How can a small protein grip a surface where greasy side chains lie among acids, serines and exposed backbone? It has to cover the hydrophobic parts while supplying partners for the polar groups it takes out of water. That is the problem posed by this acyl carrier protein from Pseudonocardiaceae.

Target sequence: MTTMNDGGLDELRKWVLDKHPELEDIDLDLDIIDSRIVSSLEFISLLLFVEELRGEPLLSDDVQLESFRTLRMINDNFLVR

Starting minibinder, 79 residues: SPNIKKKYIKVGIQFLDYRLKPEGGEFDDFPFDPNDKDVDYKELLDKMEKRLDIVAEKKGINVDELKEAIKKLKEIVNQ

Modelled complex:
């Protein structure tokens, strides 16, 4: 049986690459807030996509901008069980 | 759940506020308290939109993508 504990990272990576066909890959530790690789509208859309991937309410008391700095942080903070 | 929408809207506003605060200390007057549970996000987004032209002129930046992002957040708030 295939283990899917990093499935959220794969979905995040695909989401970014689908919107940026000029990229062949993206570093999961790239600072997406300061690099501007995603536009401001794309970042807002990413927040909604993370909610969709999570499938349940955010239960953390400390949901802040820094939690979204990299795709790895988003996965570790919101998508790993 | 209303709390889910408020948390994402808060992060969205924090992000837009971060993108609007160019280098320099002239942006500290924006009335956003991330710890306030009763923030009127519609009013806050309206204030952010009005401030956008001032920041763009002062910093010489293009604000079209920020305007699109603010509009998206306003749509979410009004759902």
């Amino acid at each position: 049986m295939t283990t899917m504990n990093d499935g959220g990272l794969d979905e995040l990576r695909k989401w970014v690459l689908d919107k940026h066909p000029e990229l062949e890959d993206i570093d999961l530790d790239l600072d997406i807030i300061d690099s501007r690789i995603v536009s401001s509208l794309e970042f807002i859309s990413l927040l909604l996509f993370v909610e969709e991937l999570r499938g349940e309410p955010l239960l953390s008391d400390d949901v802040q901008l820094e939690s979204f700095r990299t795709l790895r942080m988003i996965n570790d903070n919101f998508l790993v069980r | 759940s209303p709390n889910i929408k408020k948390k994402y809207i808060k992060v969205g506003i924090q992000f837009l506020d971060y993108r609007l605060k160019p280098e320099g200390g002239e942006f500290d007057d924006f009335p956003f308290d991330p710890n306030d549970k009763d923030v009127d996000y519609k009013e806050l987004l309206d204030k952010m939109e009005k401030r956008l032209d001032i920041v763009a002129e002062k910093k010489g930046i293009n604000v079209d993508e920020l305007k699109e992002a603010i509009k998206k957040l306003k749509e979410i708030v009004n759902q």

All structures and changes in binding here are computed, coming from a model that judges predicted interfaces rather than from measurement. The binder meets the target with its first and third helices. Each design is made from, and compared with, the best so far, called the working design.

What do Y8->I and A69->L do to the starting binder? They are predicted to destabilize the complex greatly. In the first helix, Y8 hydrogen-bonds to the backbone of target E51, whereas isoleucine only packs against I44, L47 and L48. In the third, L69 adds contact with target I44. The lost bond may matter, but the substitutions cannot be separated.

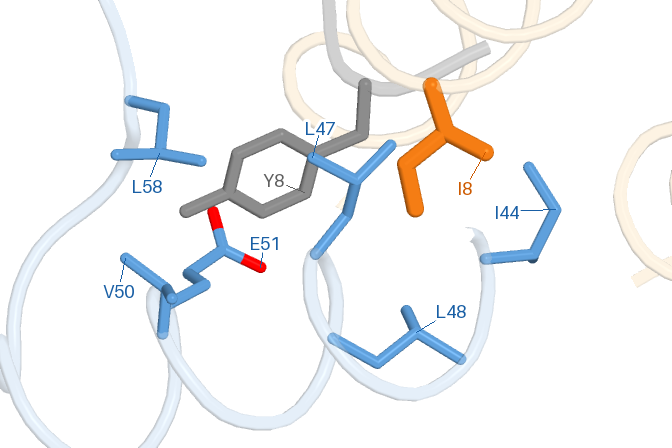
Y8->I near target I44, L47, L48 and E51, with the old side chain gray, the new one orange and the target blue. Here and below, any dashes link polar atoms that lie close in one sampled model; some don't hold up in repeat predictions, and the text doesn't count them.

How does the binder fare with K7->V and G12->S, both in the first helix? The predicted effect is positive, and this becomes the working design. Valine gives up lysine's hydrogen bonds to the target backbone but nestles against L58, L59 and V63, a loop patch that plausibly suits a compact hydrophobic group. S12, like glycine, only grazes the target.

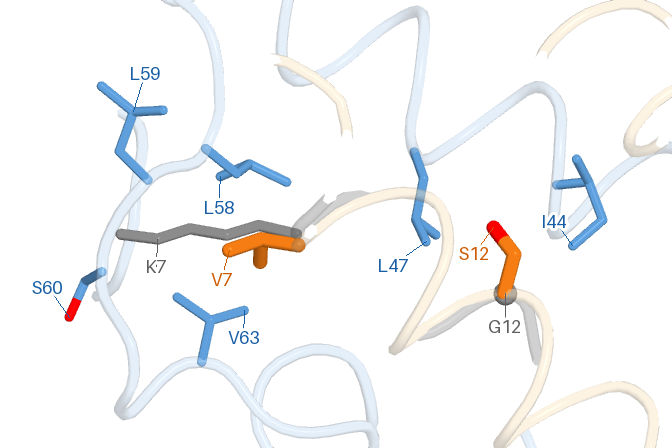
K7->V and G12->S near target I44, L47, L58, L59 and V63.

What follows from Y8->I, R19->E and A69->M? The result is a poorer predicted binder. E19 replaces a like-charge encounter with target R36 by a salt bridge, but forfeits arginine's hydrogen bonds to I33, V38 and S40. I8 loses a bond to the target backbone, while M69 reaches F43 and I44. The lost hydrogen bonds may outweigh the improved charge pairing.

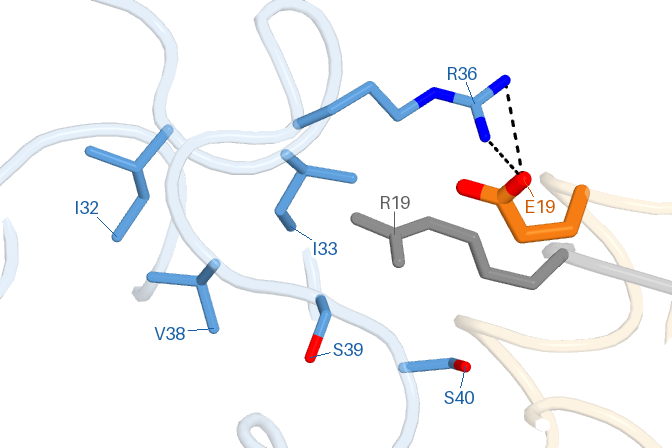
R19->E near target I33, R36, V38 and S40.

What if the first helix takes N3->R, I4->R and V11->L? This set is predicted to stabilize the complex and becomes the working design. R3 hydrogen-bonds to the backbone of target L59, where asparagine had no steady contact. R4 keeps touching target P57 and adds a salt bridge to E51, a natural use for a long cation. L11 stays against target L47, V63 and F68. Any of them could contribute.

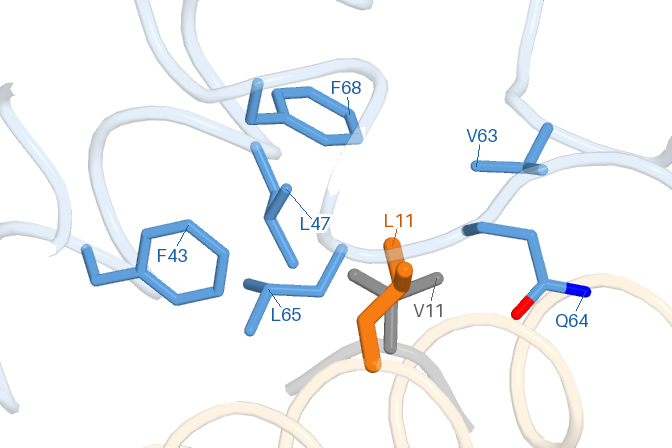
V11->L among target L47, V63, L65 and F68.

Where do Y8->I, K10->R and L16->I lead? Predicted binding is essentially unchanged, so the working design stays. I8 packs on target L47, L48 and E51 without tyrosine's hydrogen bonds. R10 bonds to the backbone of target V63 but no longer D61, and I16 just brushes S40. Binder K5 takes over the E51 salt bridge from R4, perhaps offsetting some losses.

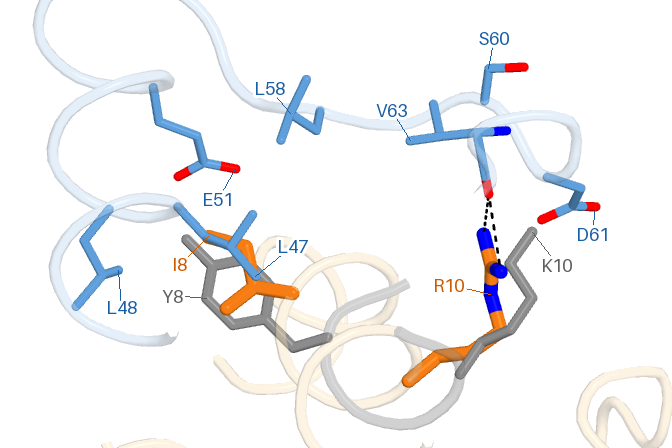
Y8->I and K10->R near target L47, L48, E51, D61 and V63.

How about Y8->I with R19->N and P22->Q? The predicted effect is neutral, and none is kept. I8 retains only target L47. N19 trades arginine's backbone bonds for a hydrogen bond to target S40. In the binder's loop, Q22 now touches target R36, and neighboring E23 forms a salt bridge with it, which may compensate.

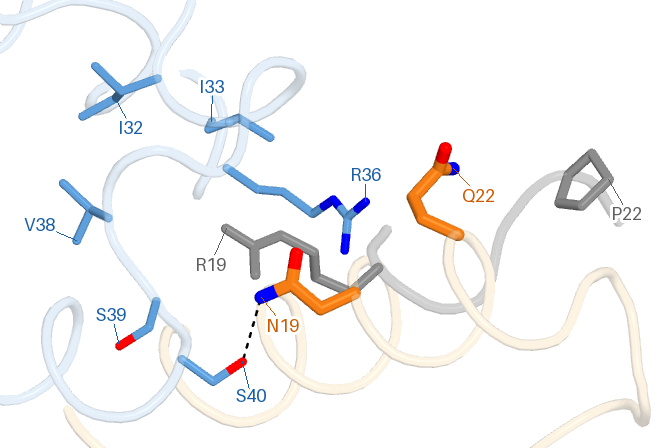
R19->N and P22->Q near target I33, R36, V38 and S40.

What happens when R19->N is paired with L66->Y? This design is a much poorer predicted binder. N19 hydrogen-bonds to target R36 and S40 but lets go of the I33 and V38 backbone. In the third helix, bulky Y66 presses on target S40, which leucine hardly touched, and binder E65 loses a hydrogen bond to that serine. Crowding is one possible cause.

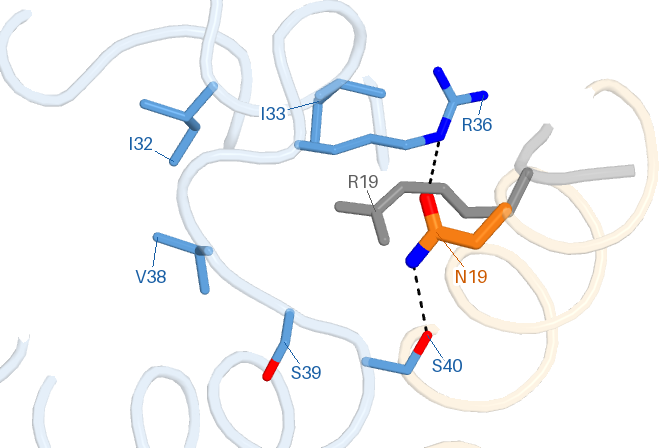
R19->N beside target I33, R36, V38 and S40.

What comes of K10->R, Q14->E and R19->N? The predicted effect is strongly negative. The original first-helix residues all hydrogen-bond to the target backbone: K10 at D61 and V63, Q14 at L65, and R19 at I33 and V38. No reliable pose emerges for the variant, so its contacts cannot explain the result.

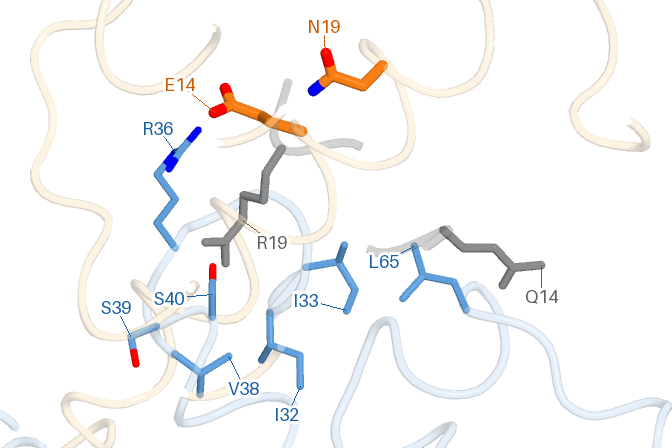
R19->N and Q14->E laid onto the working design's pose, near target I33, R36, V38 and L65.

How does the complex respond to Y18->D and L66->Y? The pair is predicted to destabilize it. Y18, in the first helix, rests on target I33 and hydrogen-bonds to D34. Aspartate loses both interactions and sets its negative charge beside D34, so repulsion is a reasonable inference. Y66 again leans on target S40 and may share the blame.

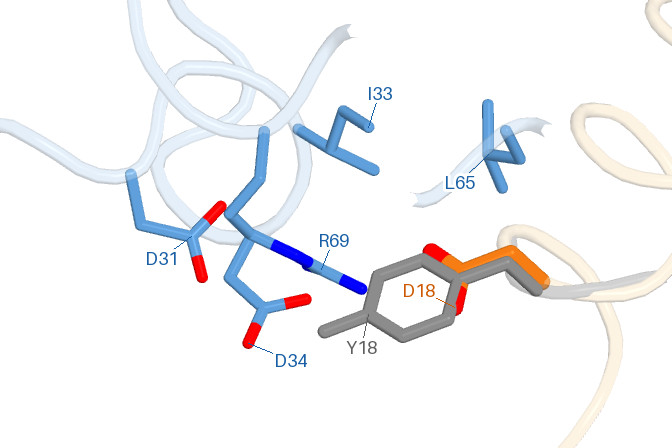
Y18->D near target I33, D34 and L65.

What do R3->M, Q14->N and L66->M bring? They give a poorer predicted binder. M3 loses arginine's hold on target L59. N14 still touches target L65 but, being shorter than glutamine, apparently cannot reach its backbone or Q64 to hydrogen-bond. M66 only skims the target, so the lost first-helix bonds seem the likelier cause.

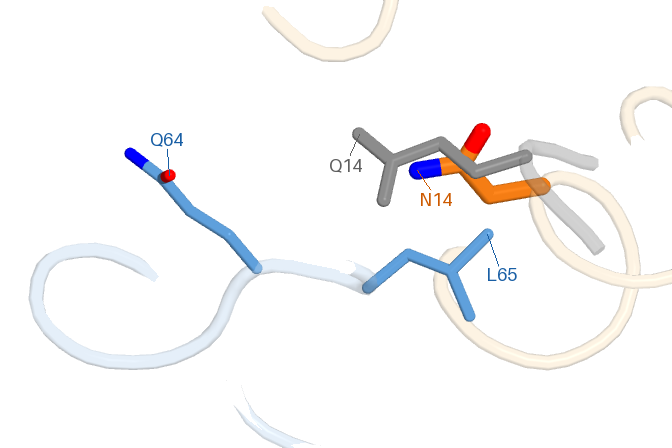
Q14->N beside target Q64 and L65.

What about K10->R and R19->N on their own? They are predicted to destabilize the complex severely, and no dependable pose is found. Each appeared earlier in a design that held level, so disturbing the backbone bonds of both K10 and R19 may be harder to absorb than either change with other partners. There are no contacts to confirm this.

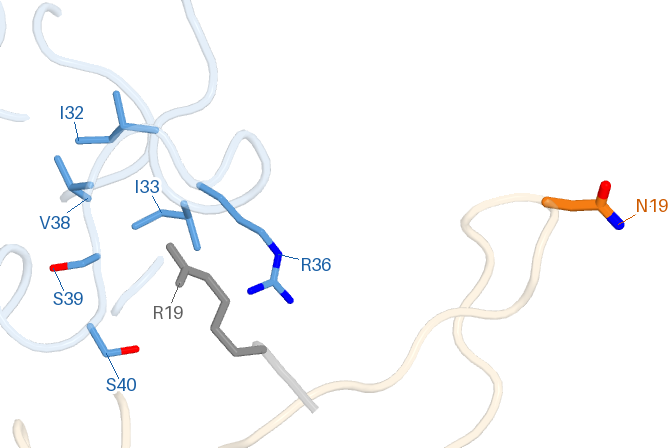
R19->N laid onto the working design's pose, near target I33, R36, V38 and S40.

How do Y8->I and K72->E work together? Their predicted effect is negative. I8 again keeps only target L47, losing the hydrogen bonds to L48 and E51. In the third helix, E72 packs on target L41 and I44 just as lysine did. Since Y8->I also occurs in level designs, the charge reversal is suspect, perhaps because the target is acidic overall.

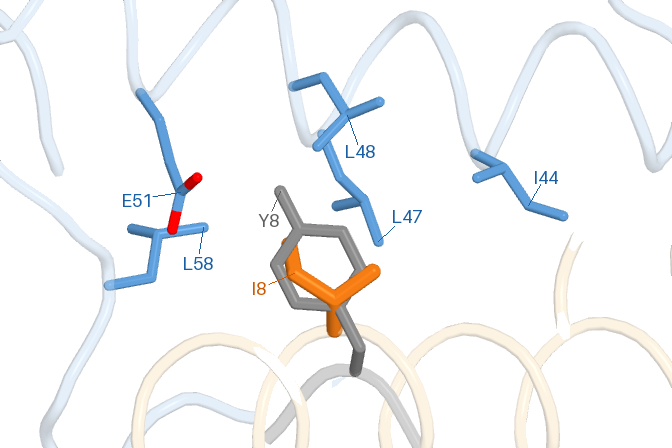
Y8->I near target I44, L47, L48 and E51.

What results from R4->N, Y8->F and L73->M? This is a far poorer predicted binder. N4 cannot form arginine's salt bridge to target E51. F8 still covers target I44, L47 and L48 but lacks the hydroxyl needed for tyrosine's hydrogen bonds. M73 touches target I44, as leucine did. Losing both polar partners of E51 at once is a plausible explanation.

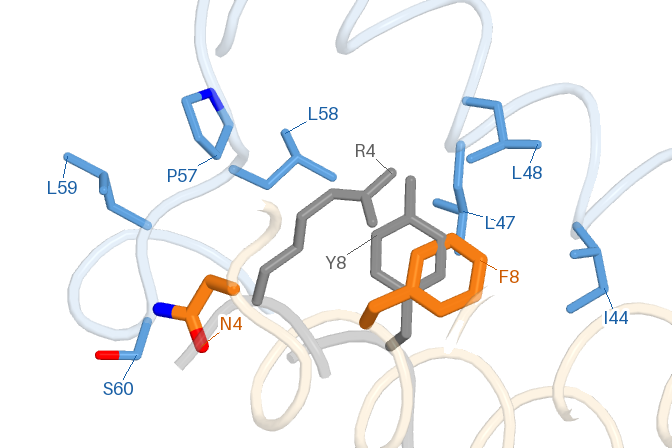
Y8->F and R4->N near target I44, L47, L48, P57 and L58.

Where do S1->A, F15->T and L73->F leave the binder? The predicted effect is sharply negative. In the first helix, F15 spans target I33, S40, F43 and L65, while threonine reaches only F43, probably leaving hydrophobic surface poorly covered. The terminal S1 had hardly any contact to lose, and F73 still meets target I44, though its bulk could also matter.

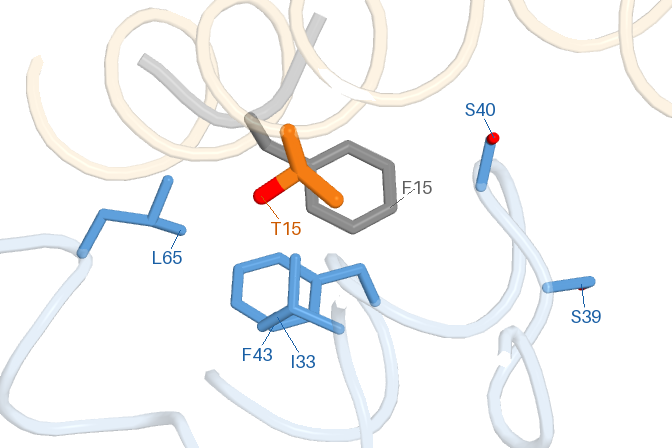
F15->T among target I33, S40, F43 and L65.

What is the effect of Q14->E with L16->I? The complex is predicted to be greatly destabilized. Glutamate matches glutamine in size but cannot donate a hydrogen bond, and it loses the bonds to target Q64 and L65. I16 merely grazes target S40 and earlier appeared in a level design, which suggests that burying an acid at position 14 is the larger problem.

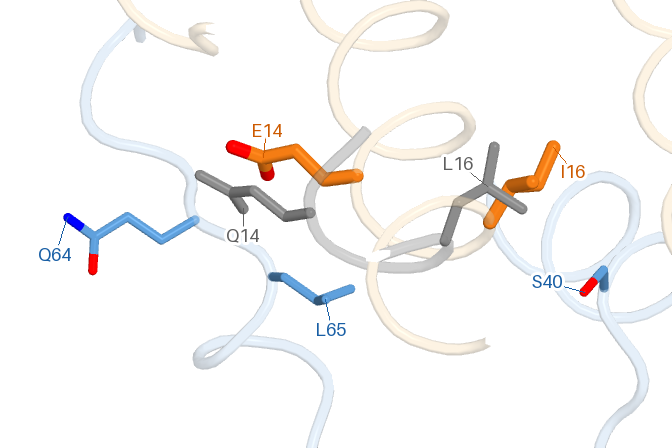
Q14->E and L16->I near target S40, Q64 and L65.

How do P31->V and K72->E fare? They make a much poorer predicted binder. Loop position 31 has no steady target contact either way, although proline may help shape the binder. E72 keeps target L41 but loses I44, and binder Y8 parts from target E51. The charge reversal is again suspect, but these contacts do not fully explain so large a drop.

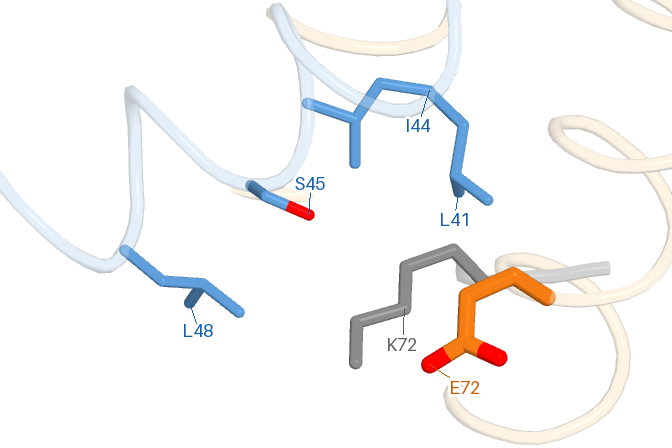
K72->E near target L41, I44, S45 and L48.

The best design overall carries N3->R, I4->R, K7->V, V11->L and G12->S. It is a far better predicted binder than the start, with a confidently modelled interface.

Final sequence: SPRRKKVYIKLSIQFLDYRLKPEGGEFDDFPFDPNDKDVDYKELLDKMEKRLDIVAEKKGINVDELKEAIKKLKEIVNQ

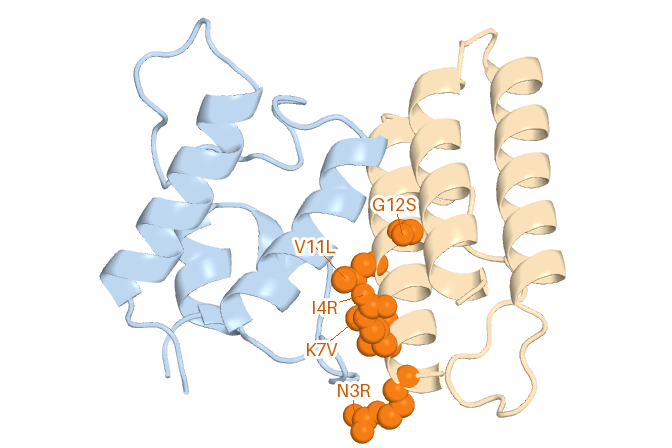
The final complex, with the target pale blue, the binder pale orange and the changed side chains as orange spheres.

For this target, the predictions favor a first helix that combines hydrophobic packing with well-placed hydrogen-bond donors. Binder V7 and L11 cover target L47, L58, L59, V63 and F68, while a large aromatic at 15 spans I33, F43 and L65. Arginines at 3 and 4 engage the target's L59 backbone and E51. Binder K10, Q14 and R19 bond to exposed target backbone, and tyrosines at 8 and 18 pair packing with bonds to target E51 and D34. Positions 8, 10 and 19 tolerate replacement only in some combinations. In the third helix, binder E65 bonds to target S40, while A69, K72, L73 and I76 cover L41, I44 and L48.

The predictions disfavor designs with acids at 14, 18, 19 or 72, shorter side chains at 14 or 15, tyrosine at 66, or both partners of target E51 removed. Every substitution came with others, so these preferences remain inferences.